# Designing a nanobody against FliJ

The target is the flagellar export protein FliJ from Tranquillimonas rosea: MTKAKDLARLRAVMDMARDADLQKLSQVAERIARLRAEVDRLRADQAQRARDGALDVARFSGADVAWLGWTEDRLRSLQSRIAALEMERIELRRLAQRSTGRADVAARLADEHDKPHGR

The starting nanobody, numbered sequentially along its chain, is: QVQLVESGGGLVQAGGSLRLSCAASGRPLSELNTGWFRQAPGKERDIVAAIVKRSGSTYYADSVKGRFTISRDNAKNTVYLQMNSLKPEDTAVYYCNANKVDLASDEIYVSWGQGTQVTVSS

A model of the two together, with the target as the first chain:
Amino acid sequence: MTKAKDLARLRAVMDMARDADLQKLSQVAERIARLRAEVDRLRADQAQRARDGALDVARFSGADVAWLGWTEDRLRSLQSRIAALEMERIELRRLAQRSTGRADVAARLADEHDKPHGR
Amino acid sequence: QVQLVESGGGLVQAGGSLRLSCAASGRPLSELNTGWFRQAPGKERDIVAAIVKRSGSTYYADSVKGRFTISRDNAKNTVYLQMNSLKPEDTAVYYCNANKVDLASDEIYVSWGQGTQVTVSS
Repeated sequence: MTKAKDLARLRAVMDMARDADLQKLSQVAERIARLRAEVDRLRADQAQRARDGALDVARFSGADVAWLGWTEDRLRSLQSRIAALEMERIELRRLAQRSTGRADVAARLADEHDKPHGR
Repeated sequence: QVQLVESGGGLVQAGGSLRLSCAASGRPLSELNTGWFRQAPGKERDIVAAIVKRSGSTYYADSVKGRFTISRDNAKNTVYLQMNSLKPEDTAVYYCNANKVDLASDEIYVSWGQGTQVTVSS
């Protein structure tokens, strides 16, 4: 097996690893965005309900109390899930930086095989 | 699934040190991402430091780098935050967090401690 063929195979493997790591990052970013959008919708619902006077003390009911509690619990849950995903993204970003660096090295090695080394 | 109990908070003079502990029960912290967050009055709860389970890599917010050290003792199922060179702006309630994210199944598990107050006087 030639040296050129070995370097091309190494480059292909490193490119695939980089692409897989970048896809994981993209998946986490999308999930965070969806959860943040849900937070935004719930905060908008709270604001709308306050404007409509649905939370007026004179009209306050057991259903109103349950809704307020549910909404605050839901927001807390969503923010907790976002926090977990942000921590996971820290690791995935580190991994993607490493795999991207390895892919860059592999590409340079393949290019240097076609040229005199020493630059 | 996991219960977290913080301890070690208190009042300390600027320049002093504290060590926070977060004791876990129910499952091993080695299976979880763990970290410390803090919340000052009127502010958002912000990440301070983390240990990621897969690599054991640590993360620190810029405001605490070089002053704080996160560590984990798997035998005691406890995560620590050593806080040195404390400043008044470090005053906050500190929360321990443990979580597990399974991207394939979209399952996310999160647990928080009750919080421990740290107050740094000048």

All structures and binding effects described here are computed predictions, not measurements.

1. With S57->R and Y59->H in CDR2, the mutant ranks about level with the starting design, which remains the incumbent. Binder S57 hydrogen-bonds to target R94, whereas arginine keeps the packing but trades that bond for a close approach of two positive charges. Binder H59 rests on target I90 as the tyrosine does. The contacts do not explain why the charge clash carries no apparent cost.

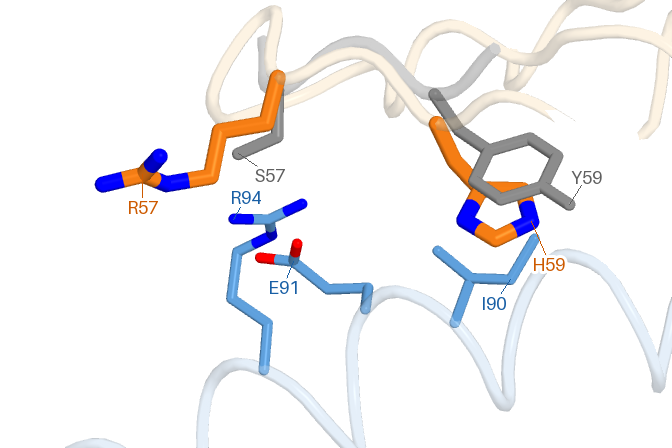
S57->R and Y59->H near target I90, E91 and R94, with old side chains gray, new ones orange and target residues blue. In every panel, a dashed line is a polar contact in that particular model; only those that persist from model to model count as bonds in the text.

2. Combining S55->T in CDR2 with N99->R in CDR3 gives a far poorer predicted binder, and both changes are dropped. In the incumbent, S55 hydrogen-bonds to target E91 and N99 lies against target A84. The mutant has no reliable modelled placement. A long, charged arginine may not fit against the small alanine, but this pair cannot separate the two changes.

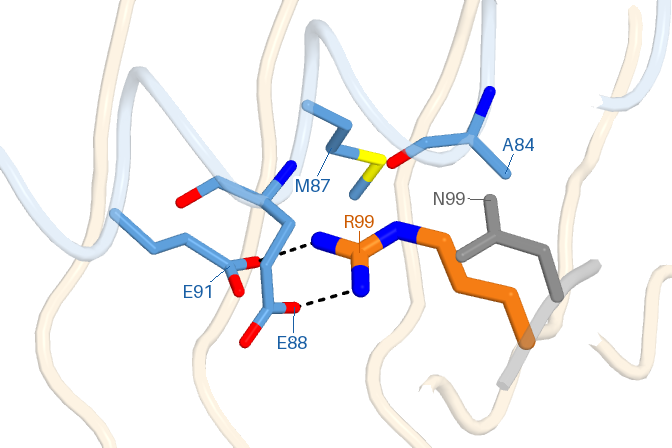
N99->R with target A84, M87, E88 and E91.

3. R54->W in CDR2 leaves the ranking essentially unchanged and is not kept. The arginine only grazes target E88 and E91, and the tryptophan finds no lasting contact. Meanwhile, binder K53 gains a salt bridge to target E88, so a neighbouring positive charge may be standing in.

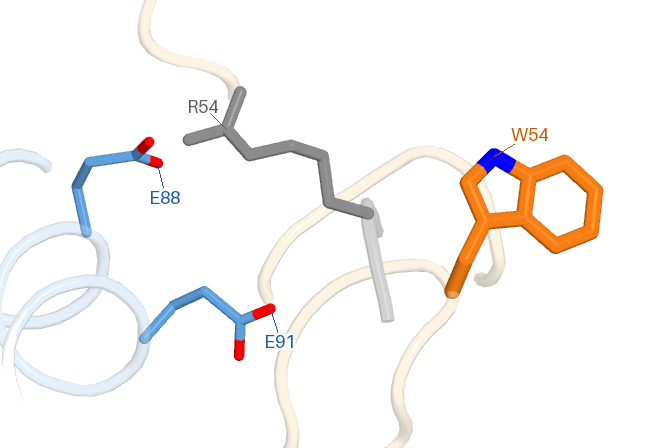
R54->W with target E88 and E91.

4. The mutant carrying K53->R in CDR2 and D106->G in CDR3 ranks better and becomes the incumbent. Neither residue at binder position 53 touches the target consistently. Binder D106 forms a salt bridge with target R31, while glycine hydrogen-bonds to R31 through its backbone. Binder L103 also moves from target V28 to L92. Glycine's flexibility may let the loop settle differently, though neither change is tested alone.

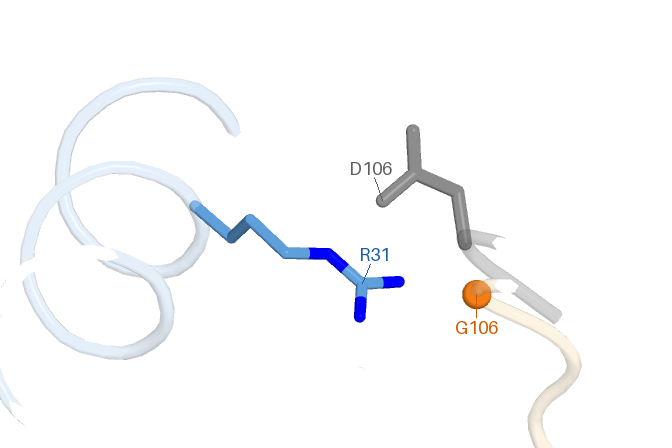
D106->G with target R31.

5. N99->L makes the modelled interface deteriorate sharply, so the asparagine stays. In place of its contact with target A84, there is again no dependable binding arrangement. Leucine is only somewhat bulkier, but it lacks the polar amide. Together with the arginine mutant, this suggests that binder position 99 needs a compact, polar side chain.

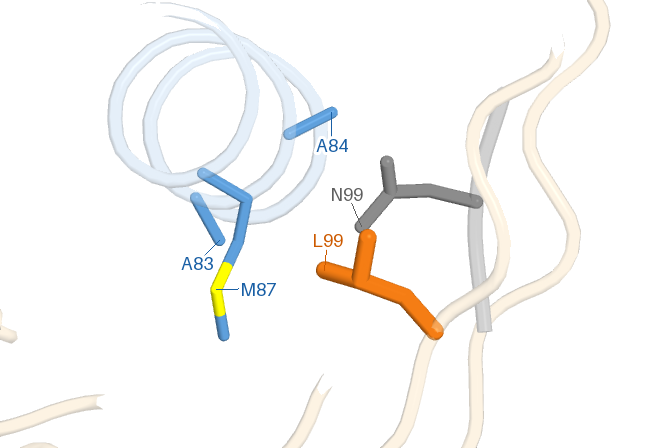
N99->L with target A83, A84 and M87.

6. G35->P in CDR1, paired with R54->Y, ranks much worse and is discarded. In the incumbent, G35 just brushes target M87, and R54 now forms a salt bridge with target E88 and leans on E91. The mutant cannot be placed with confidence. Since position 54 accepted a large aromatic earlier, proline distorting the backbone is the likelier cause, although losing the salt bridge could contribute.

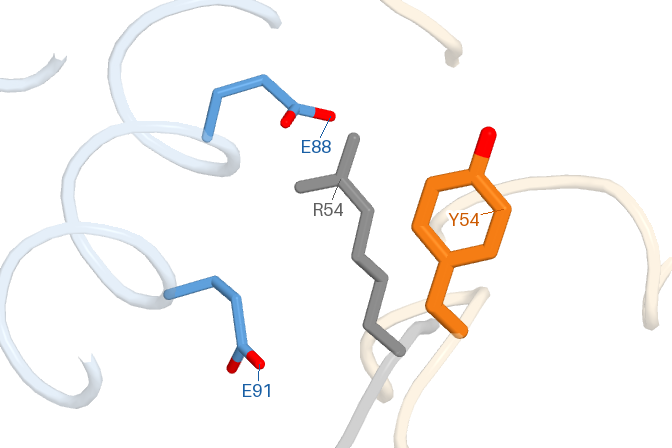
R54->Y with target E88 and E91.

7. N33->F in CDR1 yields a much poorer predicted binder, and the incumbent stands. The asparagine lies against target M87 and hydrogen-bonds to E88. Phenylalanine touches both but cannot supply that bond, which probably leaves the carboxylate against a nonpolar ring. CDR3 shifts too: binder V101 loses target L85, and binder L103 returns from target L92 to V28.

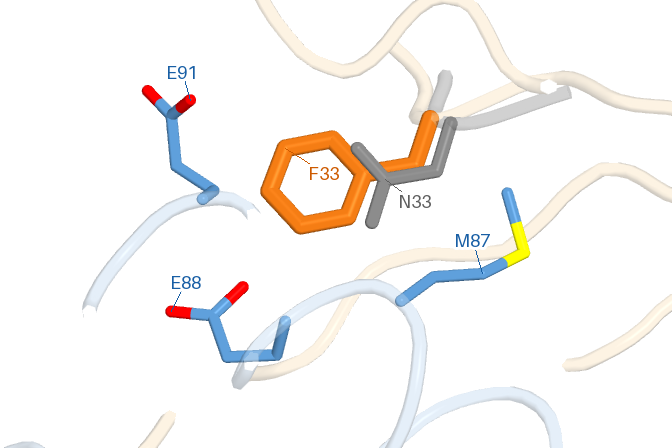
N33->F with target M87, E88 and E91.

8. With R53->A and L103->N, the modelled interface deteriorates, and neither change is kept. Binder L103 sits on target L92, a natural hydrophobic pairing, whereas asparagine merely skims target E88. Position 53 still has no stable contact, yet binder R54 lets go of target E88 and E91, and binder T58 loses its backbone hydrogen bond to target R94. Lost leucine packing, a disturbed CDR2 or both could be responsible.

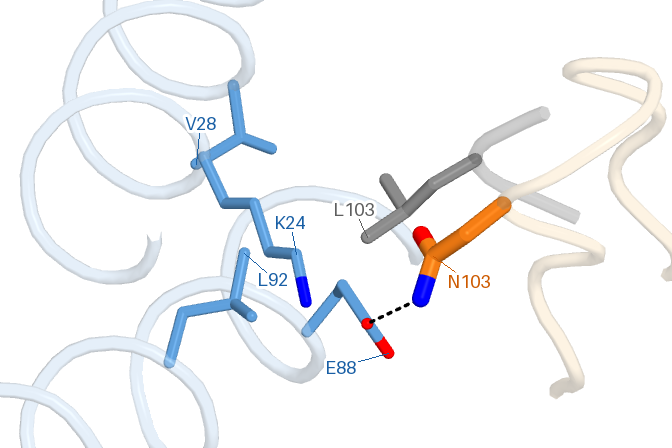
L103->N with target K24, V28, E88 and L92.

9. S55->T on its own ranks better, giving a new incumbent. By now the serine hardly reaches target E91. Threonine makes a backbone hydrogen bond to E91 and nestles against target R94 and L95, plausibly helped by its extra methyl group. This points to N99->R as the trouble in mutant 2, although the background differs.

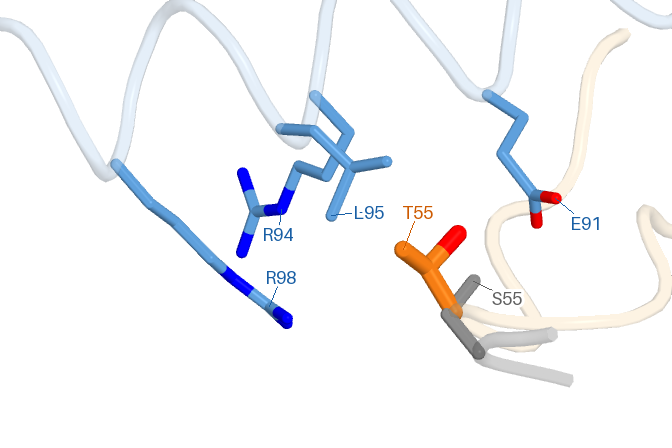
S55->T with target E91, R94, L95 and R98.

10. V101->W in CDR3 ranks far worse and is set aside. Valine fits among target A84, L85 and E88, while tryptophan keeps only L85. The hydrogen bonds from binder N33 to target E88 and from binder T55 to target E91 also disappear. The large ring seems to push the binder out of register, undoing contacts in other loops.

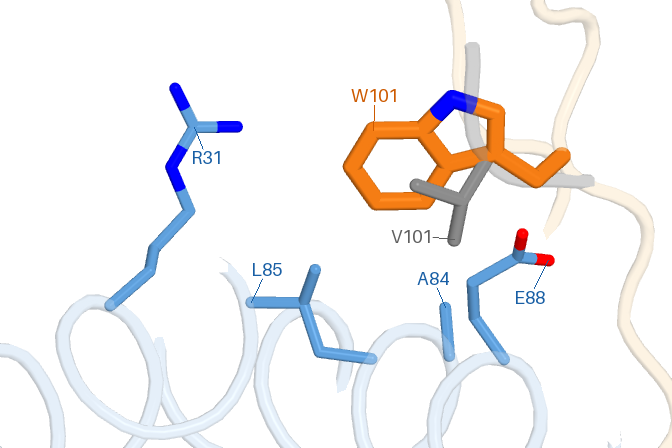
V101->W with target R31, A84, L85 and E88.

11. A poorer predicted binder results from N33->T, so the incumbent holds. Threonine still touches target M87 but makes no hydrogen bond to E88, perhaps because its hydroxyl falls short. Binder T55 also loses its backbone bond to target E91. Like the phenylalanine mutant, this suggests that packing on M87 is not enough at position 33.

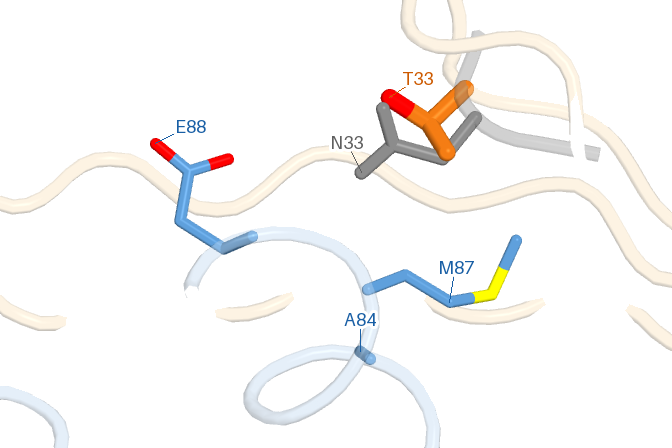
N33->T with target A84, M87 and E88.

12. Together, V101->I and G106->R rank worse, and both are dropped. Isoleucine retains target L85 and E88 but loses A84. Arginine gives up glycine's backbone bond to target R31 and brings a positive charge close to target R31 and R34. Despite added CDR2 contacts with target E91, binder N33 again loses its bond to target E88. Crowding and charge repulsion are both plausible causes.

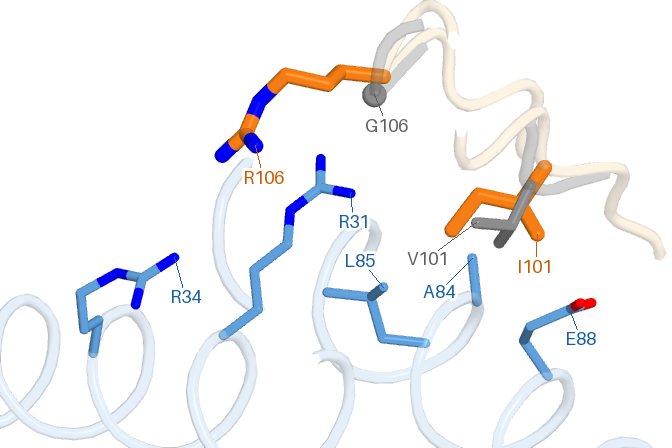
V101->I and G106->R with target R31, R34, A84, L85 and E88.

13. The modelled interface improves with N33->H and V52->L, and this mutant takes over as the incumbent. Histidine preserves the contact with target M87 and the hydrogen bond to E88, while adding packing against E88 and E91. A ring that can also donate a hydrogen bond seems to suit this acidic patch. In CDR2, leucine keeps valine's contact with target E91 and exchanges I90 for R94. Binder S57 gains a hydrogen bond to target R94, though binder T55 leaves target L95. The credit cannot be divided between the changes.

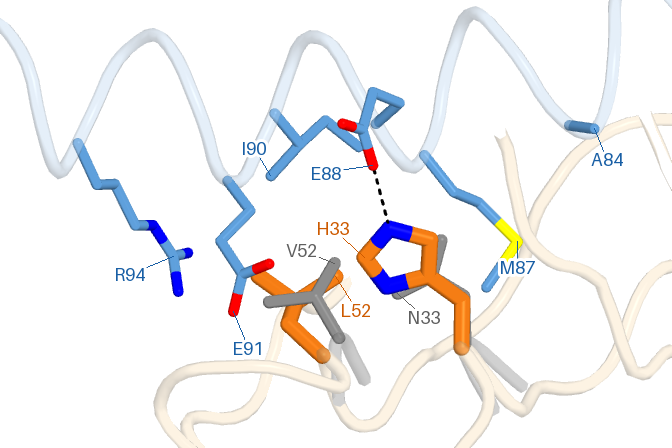
N33->H and V52->L with target A84, M87, E88, I90, E91 and R94.

14. G35->W with L103->Y is a far poorer predicted binder and is not carried forward. The incumbent's G35 lies at the edge of target M87, and its L103 rests on target K24 and L92. No convincing complex emerges for the mutant. Either ring could be too large, though both mutants that replace G35 lose their placement, hinting that there is little room there.

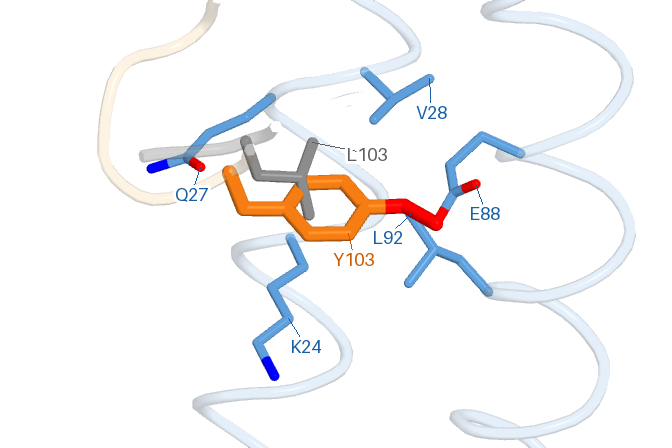
L103->Y with target K24, Q27, V28, E88 and L92.

15. R54->P and G56->F in CDR2 rank about the same as the incumbent, which is retained. Binder R54 forms salt bridges with target E88 and E91, whereas proline only brushes target E91 and L95. Binder G56 has a marginal contact with E91, and phenylalanine has no steady partner. New contacts may compensate: binder L52 reaches target M87 and I90, and binder T55 hydrogen-bonds to target R94. The arginine's salt bridges therefore appear dispensable.

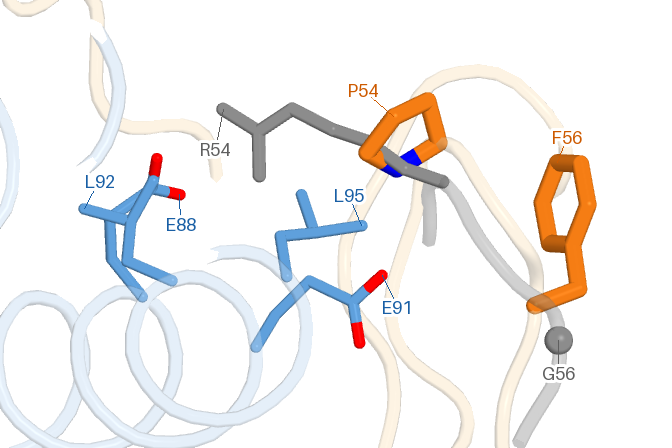
R54->P and G56->F with target E88, E91, L92 and L95.

The best design overall is mutant 13, which carries N33->H, V52->L, K53->R, S55->T and D106->G. It ranks far better than the start and has a confidently predicted interface. Its sequence is: QVQLVESGGGLVQAGGSLRLSCAASGRPLSELHTGWFRQAPGKERDIVAAILRRTGSTYYADSVKGRFTISRDNAKNTVYLQMNSLKPEDTAVYYCNANKVDLASGEIYVSWGQGTQVTVSS

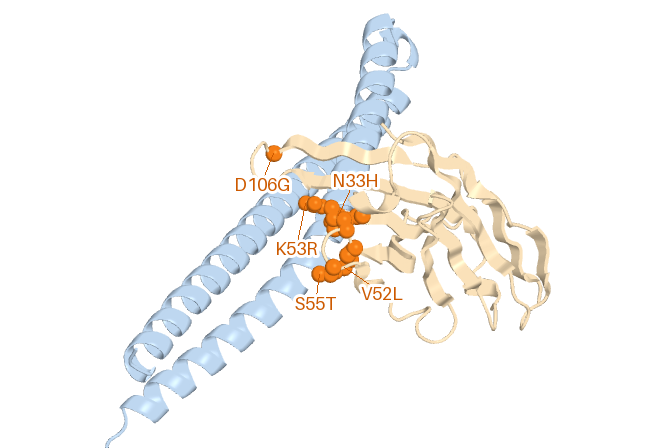
The final complex, with the target pale blue, the binder pale orange and side chains that differ from the start as orange spheres.

The predictions favor a binder that lies along the target helix from S80 to L95 and reaches across to K24 and R31. At the centre, they favor a residue at binder position 33 that both packs on target M87 and hydrogen-bonds to E88, as asparagine and histidine do. Near target A84 and L85, they favor compact side chains: polar N99 and hydrophobic V101. Binder T55 suits target E91, and the best design also places L52 against target E91 and R94, L103 against target L92, and G106 beside target R31. Binder F37, I47, I108, V110 and W112 add packing along the helix, but their importance is untested.

The predictions argue against removing the hydrogen bond to target E88, enlarging binder positions 99 or 101, or making position 99 nonpolar. On the weaker evidence of paired changes, they also discourage replacing binder G35, putting asparagine or tyrosine at position 103, or bringing a positive charge toward target R31 and R34. Binder positions 54, 56, 57 and 59 appear more forgiving.